Scientist: The target is a putative bacteriophage protein from Acetobacteraceae.

Target sequence: MPMLDVSDLLDDPDFCQTIVVTRMQDGTDGRGEATVEKTTFEFHGVVVPITSQELLRLPDAERLSGGISLYSRFNLLAGDGALSADEIIANNKTYTVVSVDDWGAFGAGFSVARCALLALQNED

Starting binder sequence: LSRKEKRRIYDEAPEDLQNHLRKMSEFKREAPRMSGKEQERRFEELAAELRRLLKRYVEAMRELAKQ

Modelled complex:
């Protein structure tokens, strides 16, 4: 009997859309100098808009002009003190990953990333 | 499904998904206190509903995009 799991939908390229991610990693060169490496990946996921009420629950909500929930099997990074958050491109818009709800320990595994539209604004 | 019904599903689905994700988050917090059998059973139920909600959203979105 087939298991009904989100993961089988997330593996289906006809169900999902292509997402491009850019990841920044700190490193060192051959001389020990600090560097930032930029790596690009593609994966498949489902993009759902974040409601206005849910958007207000995100950190720094007053600076957000839009957001999405991204369902995928790709391990996105929300960032921390040592790592920058991943930047994704979906529907010709660029987002930064704000949080990741990881379900890797359950079933076949998946994740839900909340991503905010990347906007650089100079406010008075 | 009529176009009116597809539009309603599309408009309402983000909140429905978020509400269901909150139920799943509550389960995740309780899961360490469950037996493996109970944990698997509860997750299968929650995941099946999440799958259904996602599928309904994507299908409605695509049908509306056909104009």
């Amino acid at each position: 009997m087939p298991m009904l799991d989100v993961s089988d939908l997330l593996d289906d390229p006809d169900f999902c859309q292509t997402i491009v991610v850019t990841r920044m990693q700190d490193g060192t060169d051959g001389r020990g100098e600090a560097t930032v490496e930029k790596t690009t990946f593609e994966f498949h996921g489902v993009v759902v808009p974040i409601t206005s009420q849910e958007l207000l629950r995100l950190p720094d909500a007053e600076r957000l002009s839009g957001g999405i929930s991204l369902y995928s099997r790709f391990n996105l990074l929300a960032g921390d003190g040592a790592l920058s958050a991943d930047e994704i491109i979906a529907n010709n818009k660029t987002y930064t990953v704000v949080s990741v709800d990881d379900w890797g320990a359950f079933g076949a595994g998946f994740s839900v990333a909340r991503c905010a539209l990347l906007a650089l604004q100079n406010e008075d | 499904l009529s176009r009116k019904e597809k539009r309603r599903i599309y408009d309402e689905a983000p909140e429905d998904l978020q509400n269901h994700l909150r139920k799943m988050s509550e389960f995740k917090r309780e899961a360490p206190r469950m037996s493996g059998k109970e944990q698997e059973r509860r997750f299968e139920e929650l995941a099946a509903e999440l799958r259904r909600l996602l599928k309904r959203y994507v299908e409605a979105m695509r049908e509306l995009a056909k104009q």

Colleague: The complexes are modelled and the binding outcomes are predicted from them, so neither is measured.

Scientist: Say what the binder edit L50K does to the interaction with the target.

Colleague: It is predicted to loosen it severely. L50, in the binder's second helix, rests against the target's V6 and F110, and with lysine there no reliable pose emerges. A long, positively charged side chain probably fits this hydrophobic patch poorly. The starting design remains the baseline.

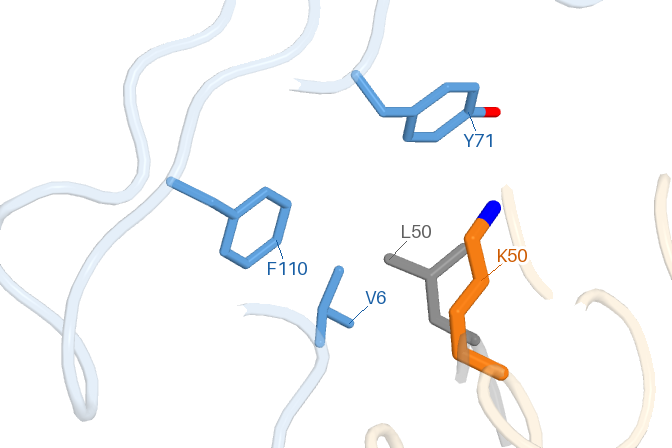
L50K laid onto the earlier pose near the target's V6, Y71 and F110, with the old side chain gray, the new one orange and target residues blue. These views use one predicted model apiece and draw its polar contacts as dashes; the description keeps to bonds found in a majority of the models.

Scientist: If Y10R were made, would binding suffer?

Colleague: No, predicted binding improves, and Y10R enters the baseline. Neither tyrosine nor arginine at this first-helix position keeps a steady hold on the target, so the contacts don't explain the gain.

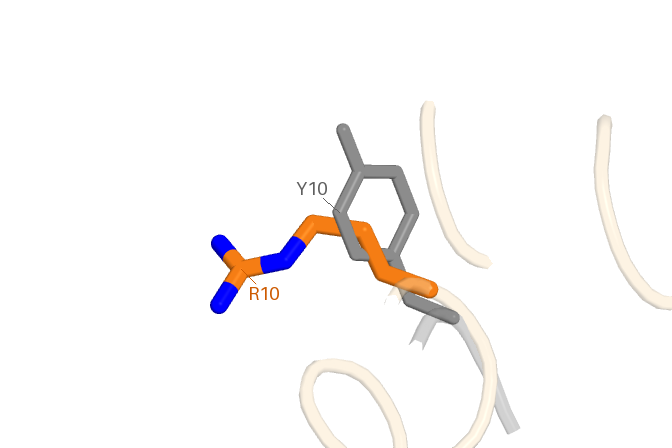
Y10R, with no target residue near enough to draw.

Scientist: Is Y57Q a favourable change?

Colleague: No, it is predicted to be strongly unfavourable, and is dropped. The binder's Y57, in the second helix, lies against V48 on a target strand, which glutamine only grazes. The binder's P14 and V58 also lose their packing on the target's V48 and V46, despite new contacts elsewhere. A flexible, polar side chain seems a poor substitute for a broad ring on this nonpolar surface.

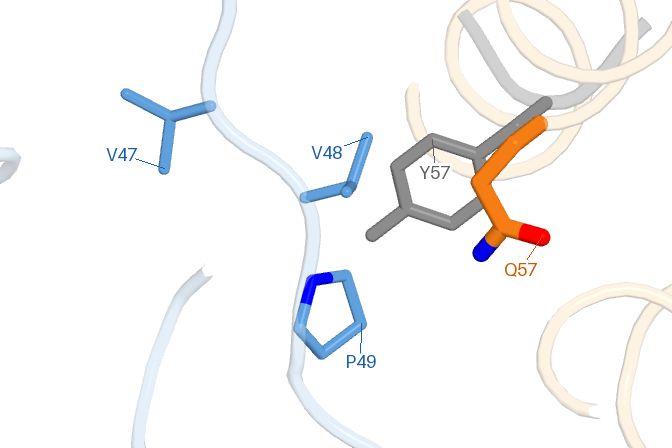
Y57Q beside the target's V47, V48 and P49.

Scientist: What does P14K+L50F do to the interaction?

Colleague: It weakens it greatly in the prediction, so the baseline stays. The binder's first-helix P14 sits on the target's V48 and P49, and its L50 on V6 and F110, but the variant has no dependable pose. Charge on the first patch or bulk on the second could be responsible; this trial cannot separate them.

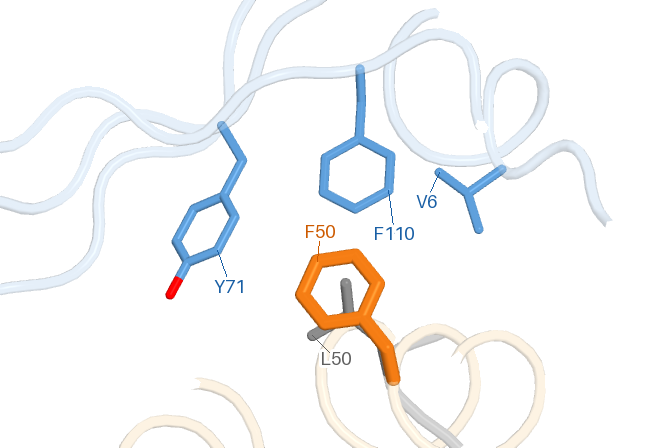
The L50F edit near the target's V6, Y71 and F110.

Scientist: Would binding suffer with Q18K?

Colleague: Yes, it is expected to suffer, and the edit is set aside. Q18, in the binder's first helix, packs against the target's E54. Lysine keeps that contact but forms no salt bridge, and brings its positive charge close to the target's R57. Repulsion may outweigh the new contacts that the binder's E15 makes with the target's T51 and Q53.

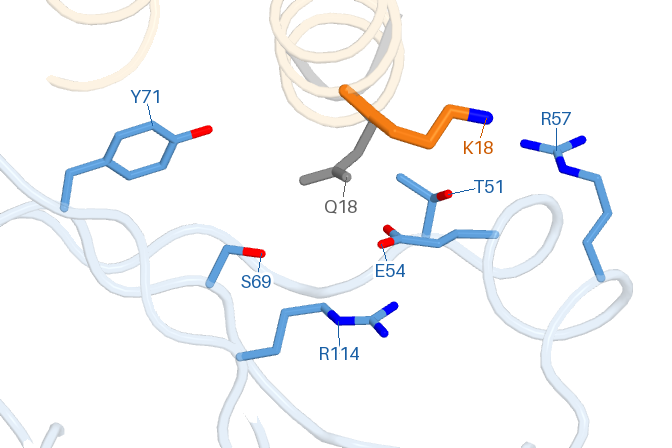
Q18K among the target's T51, E54, R57, S69, Y71 and R114.

Scientist: Could you say whether N19I+L21V is favourable?

Colleague: It is predicted to be neutral, and is not kept. Both sites are in the binder's first helix, where position 19 has no lasting target contact either way. L21 reaches the target's Y71 and V112, while the shorter valine reaches only Y71. A new hydrogen bond from the binder's S25 to the target's D101 may compensate.

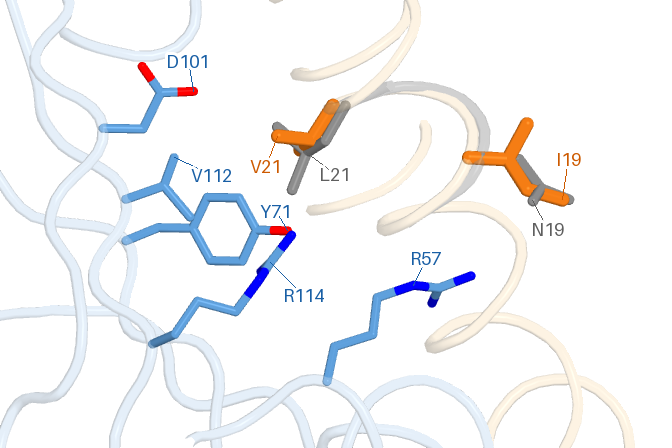
N19I+L21V with the target's R57, Y71, D101, V112 and R114.

Scientist: Say what E44Y+L50E does to the interaction.

Colleague: Nothing notable; the modelled interaction holds, and the baseline is unchanged. In the binder's second helix, tyrosine at 44 meets the target's M3 as glutamate did, and glutamate at 50 keeps leucine's contacts with the target's V6 and F110. The binder's F43 and L54 add some packing. So position 50 can accept a charge, at least alongside E44Y. Perhaps glutamate's shorter chain or opposite charge sets it apart from lysine.

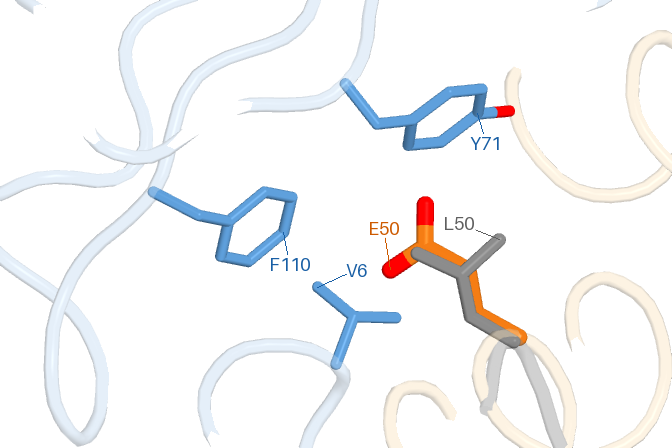
The L50E edit beside the target's V6, Y71 and F110.

Scientist: If N19Q were made, would binding suffer?

Colleague: No, predicted binding holds steady, and the baseline keeps N19. Neither amide makes a stable target contact, so the extra length probably has little to act on, though the binder's L54 picks up the target's V6.

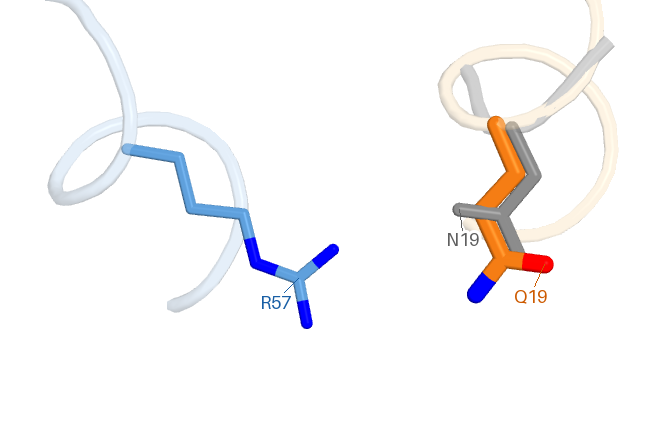
N19Q with the target's R57.

Scientist: Is Y57F a favourable change?

Colleague: It is neither favourable nor harmful in the prediction, and is not adopted. Phenylalanine preserves the packing on the target's V48 and also reaches P49. Set beside the glutamine result, this suggests that the ring matters more than the hydroxyl at the binder's position 57.

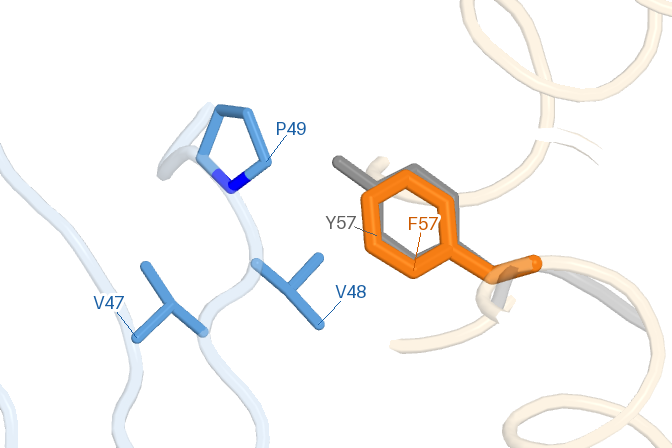
Y57F against the target's V47, V48 and P49.

Scientist: What does L54Y+R62K do to the interaction?

Colleague: It loosens the predicted interaction drastically, and both edits are discarded. In the binder's second helix, L54 touches the target's Y71, while R62 hydrogen-bonds to the backbone of the target's D14 and F15 and leans on F15. The variant finds no convincing pose. Tyrosine may crowd the interface, or lysine may fail to reproduce arginine's bonds, but neither edit is isolated.

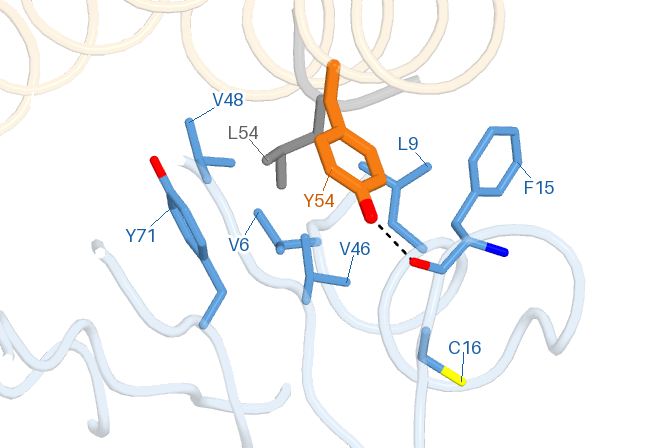
The L54Y edit amid the target's V6, L9, F15, C16, V46, V48 and Y71.

Scientist: Would binding suffer with P14I+Q18H?

Colleague: No, it is expected to improve, and both join Y10R in the baseline. Isoleucine covers the target's V48 and P49, as proline did. Histidine keeps glutamine's contact with the target's E54 and adds a hydrogen bond to the P49 backbone. The binder's L50, K55 and Y57 gain packing on the target's Y71, L9 and V46, respectively, though its R62 stops leaning on F15. The new bond and closer fit plausibly help, but the credit belongs to the pair.

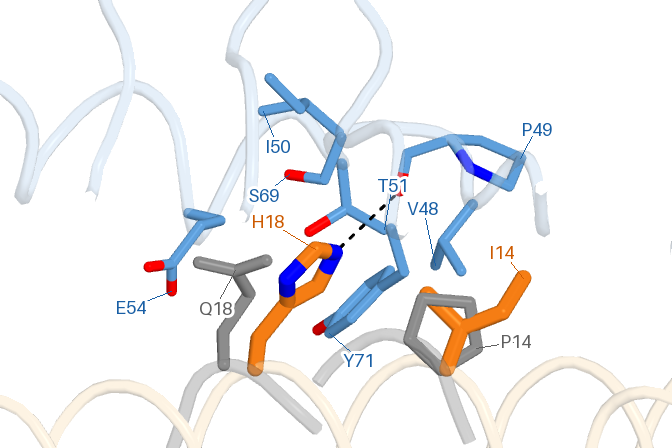
P14I+Q18H beside the target's V48, P49, I50, T51, E54, S69 and Y71.

Scientist: Could you say whether F43W+R62Q is favourable?

Colleague: The prediction is neutral, so the baseline stands. F43, in the binder's second helix, packs on the target's W103 and F106, and the larger tryptophan extends to F110. Glutamine at 62 gives up arginine's backbone bonds and merely brushes the target's D14, while the binder's L50 loses the target's Y71. Gains and losses might cancel, or each might matter little.

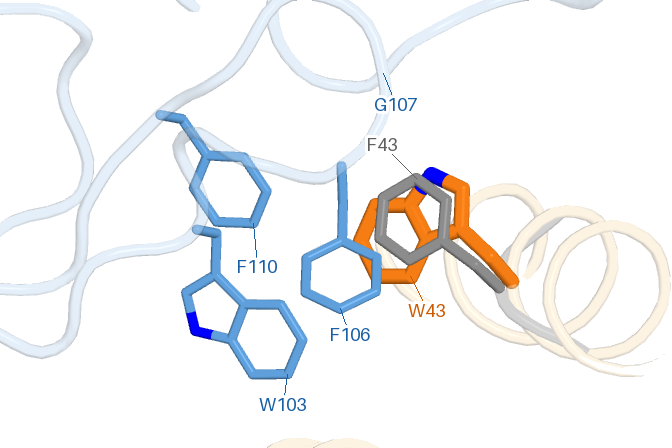
The F43W edit near the target's W103, F106, G107 and F110.

Scientist: Say what F43W does by itself.

Colleague: The predicted interaction stays about the same, and F43 is retained. Tryptophan again reaches the target's F110, and here also hydrogen-bonds to the F106 backbone. Either ring apparently serves this aromatic patch. With no gain from tryptophan alone, losing the bonds of the binder's R62 probably costs little too.

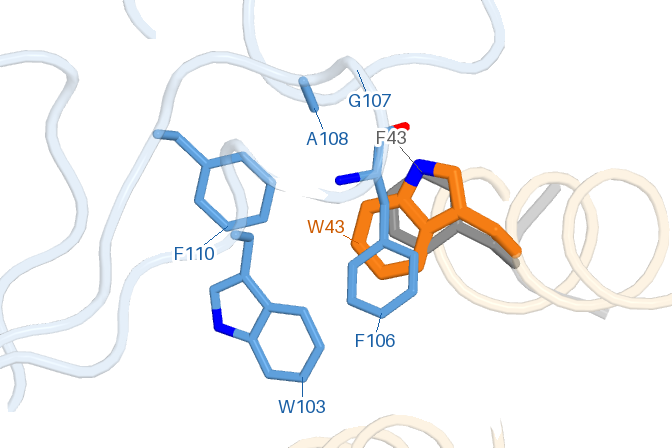
F43W with the target's W103, F106, G107, A108 and F110.

Scientist: If Y57V were made, would binding suffer?

Colleague: Yes, predicted binding suffers, and tyrosine stays. In this baseline the binder's Y57 spans the target's V46 through P49 and hydrogen-bonds to the V47 backbone. Valine touches only V48, and although other contacts appear, the binder's H18 loses its bond to the target's P49. Being hydrophobic seems insufficient without the reach of a ring.

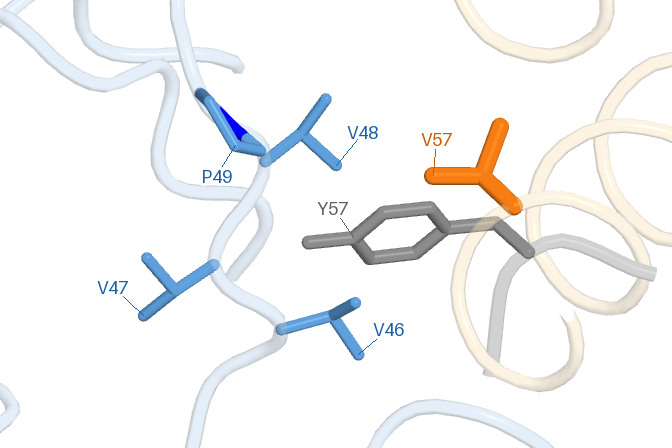
Y57V beside the target's V46, V47, V48 and P49.

Scientist: Is L17P a favourable change?

Colleague: No, it is computed to be unfavourable, and is left out. L17, in the binder's first helix, rests on the target's V48; proline loses that contact and scarcely reaches the target's Y71. The binder's Y57 also loses its hold on the target's V46 and V47. Proline lacks the backbone hydrogen that a helix uses for bonding, so distortion may compound the lost packing.

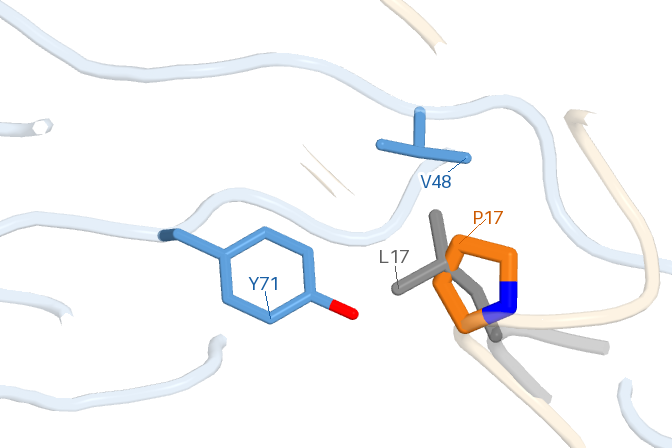
L17P near the target's V48 and Y71.

Scientist: What does K28I+L50F do to the interaction?

Colleague: It loosens it sharply in the prediction, leaving the baseline as it is. K28, in the binder's first helix, forms a salt bridge with the target's D101, hydrogen-bonds to the D102 backbone and lies along W103 and F106. Isoleucine keeps only W103. Phenylalanine at 50 retains the target's V6 and Y71 but loses F110. Both pairs containing L50F fare very poorly, which casts suspicion on it, though the lost lysine contacts could also explain this result.

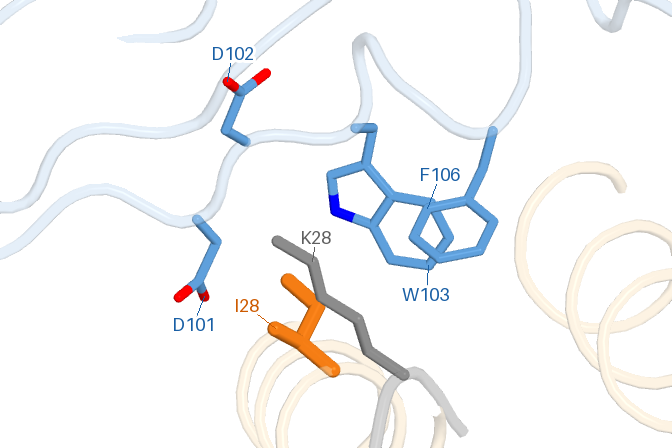
The K28I edit beside the target's D101, D102, W103 and F106.

Scientist: Would binding suffer with K28F+R51Y?

Colleague: Yes, it is expected to weaken, and neither edit is kept. Phenylalanine at 28 preserves the packing on the target's W103 and F106 but forfeits the salt bridge and backbone bond. In the binder's second helix, R51 packs on the target's L4 and L9 and bonds to the D5 backbone; tyrosine trades that bond for packing on D5 and V6. Packing apparently fails to replace these polar links, although the blame cannot be divided.

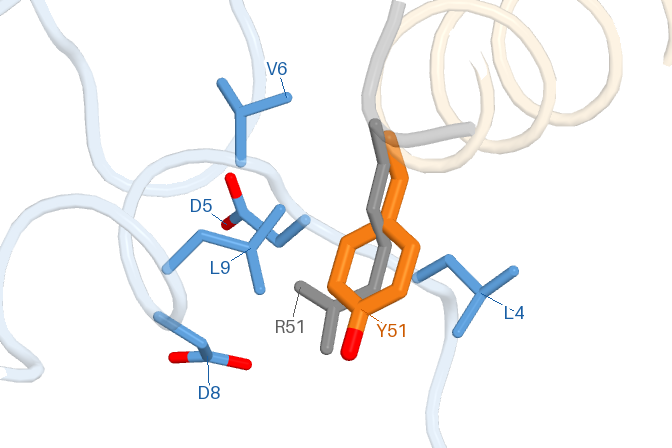
The R51Y edit among the target's L4, D5, V6, D8 and L9.

Scientist: Could you say whether R10Y is favourable?

Colleague: It is predicted to be neutral, so arginine stays. The restored tyrosine only skims the target's P49, and arginine has no steady contact. The earlier benefit of Y10R is not evident alongside I14 and H18, and the contacts don't say why.

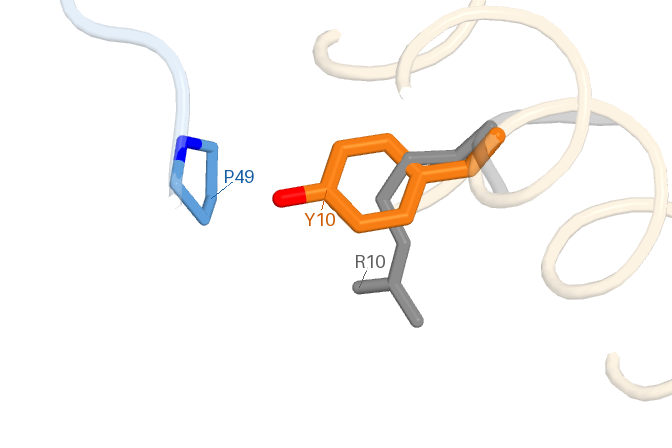
R10Y with the target's P49.

Scientist: Which design is best overall?

Colleague: The one carrying Y10R+P14I+Q18H. Its predicted binding is far better than the starting design's, and its interface is modelled with confidence.

Final binder sequence: LSRKEKRRIRDEAIEDLHNHLRKMSEFKREAPRMSGKEQERRFEELAAELRRLLKRYVEAMRELAKQ

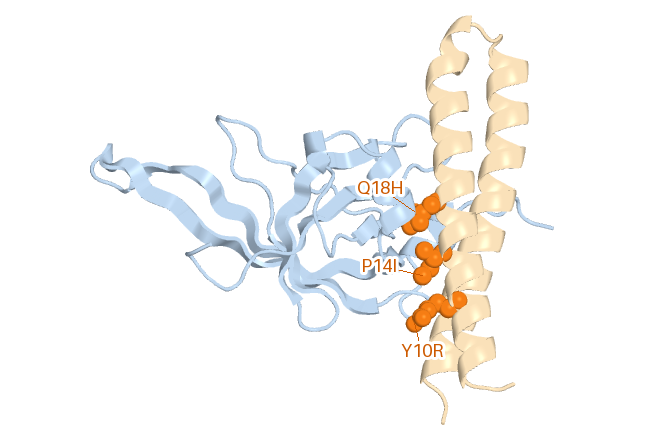
The whole final complex, with the target pale blue, the binder pale orange and side chains that differ from the start as orange spheres.

Scientist: What does this target want from a binder?

Colleague: The predictions favor broad nonpolar cover of the target's V46 through P49. That means an aromatic ring at the binder's 57, leucine at 17, and isoleucine at 14 paired with a histidine at 18 that bonds to the target's backbone. They also favor keeping the binder's L50 and L54 against the target's V6 and Y71, and phenylalanine or tryptophan at 43 against the target's W103 and F106.

Among polar contacts, they support retaining the binder's K28 by the target's D101 and its R51 by the D5 backbone, though that evidence comes from paired edits. The binder's positions 10, 19 and 62 appear more forgiving.

In the binder, they argue against lysine at 18 or 50, proline at 17, and glutamine or valine at 57. Larger rings at 50 or 54 and lysine at 14 are suspect as well, but appear only in combination with other edits.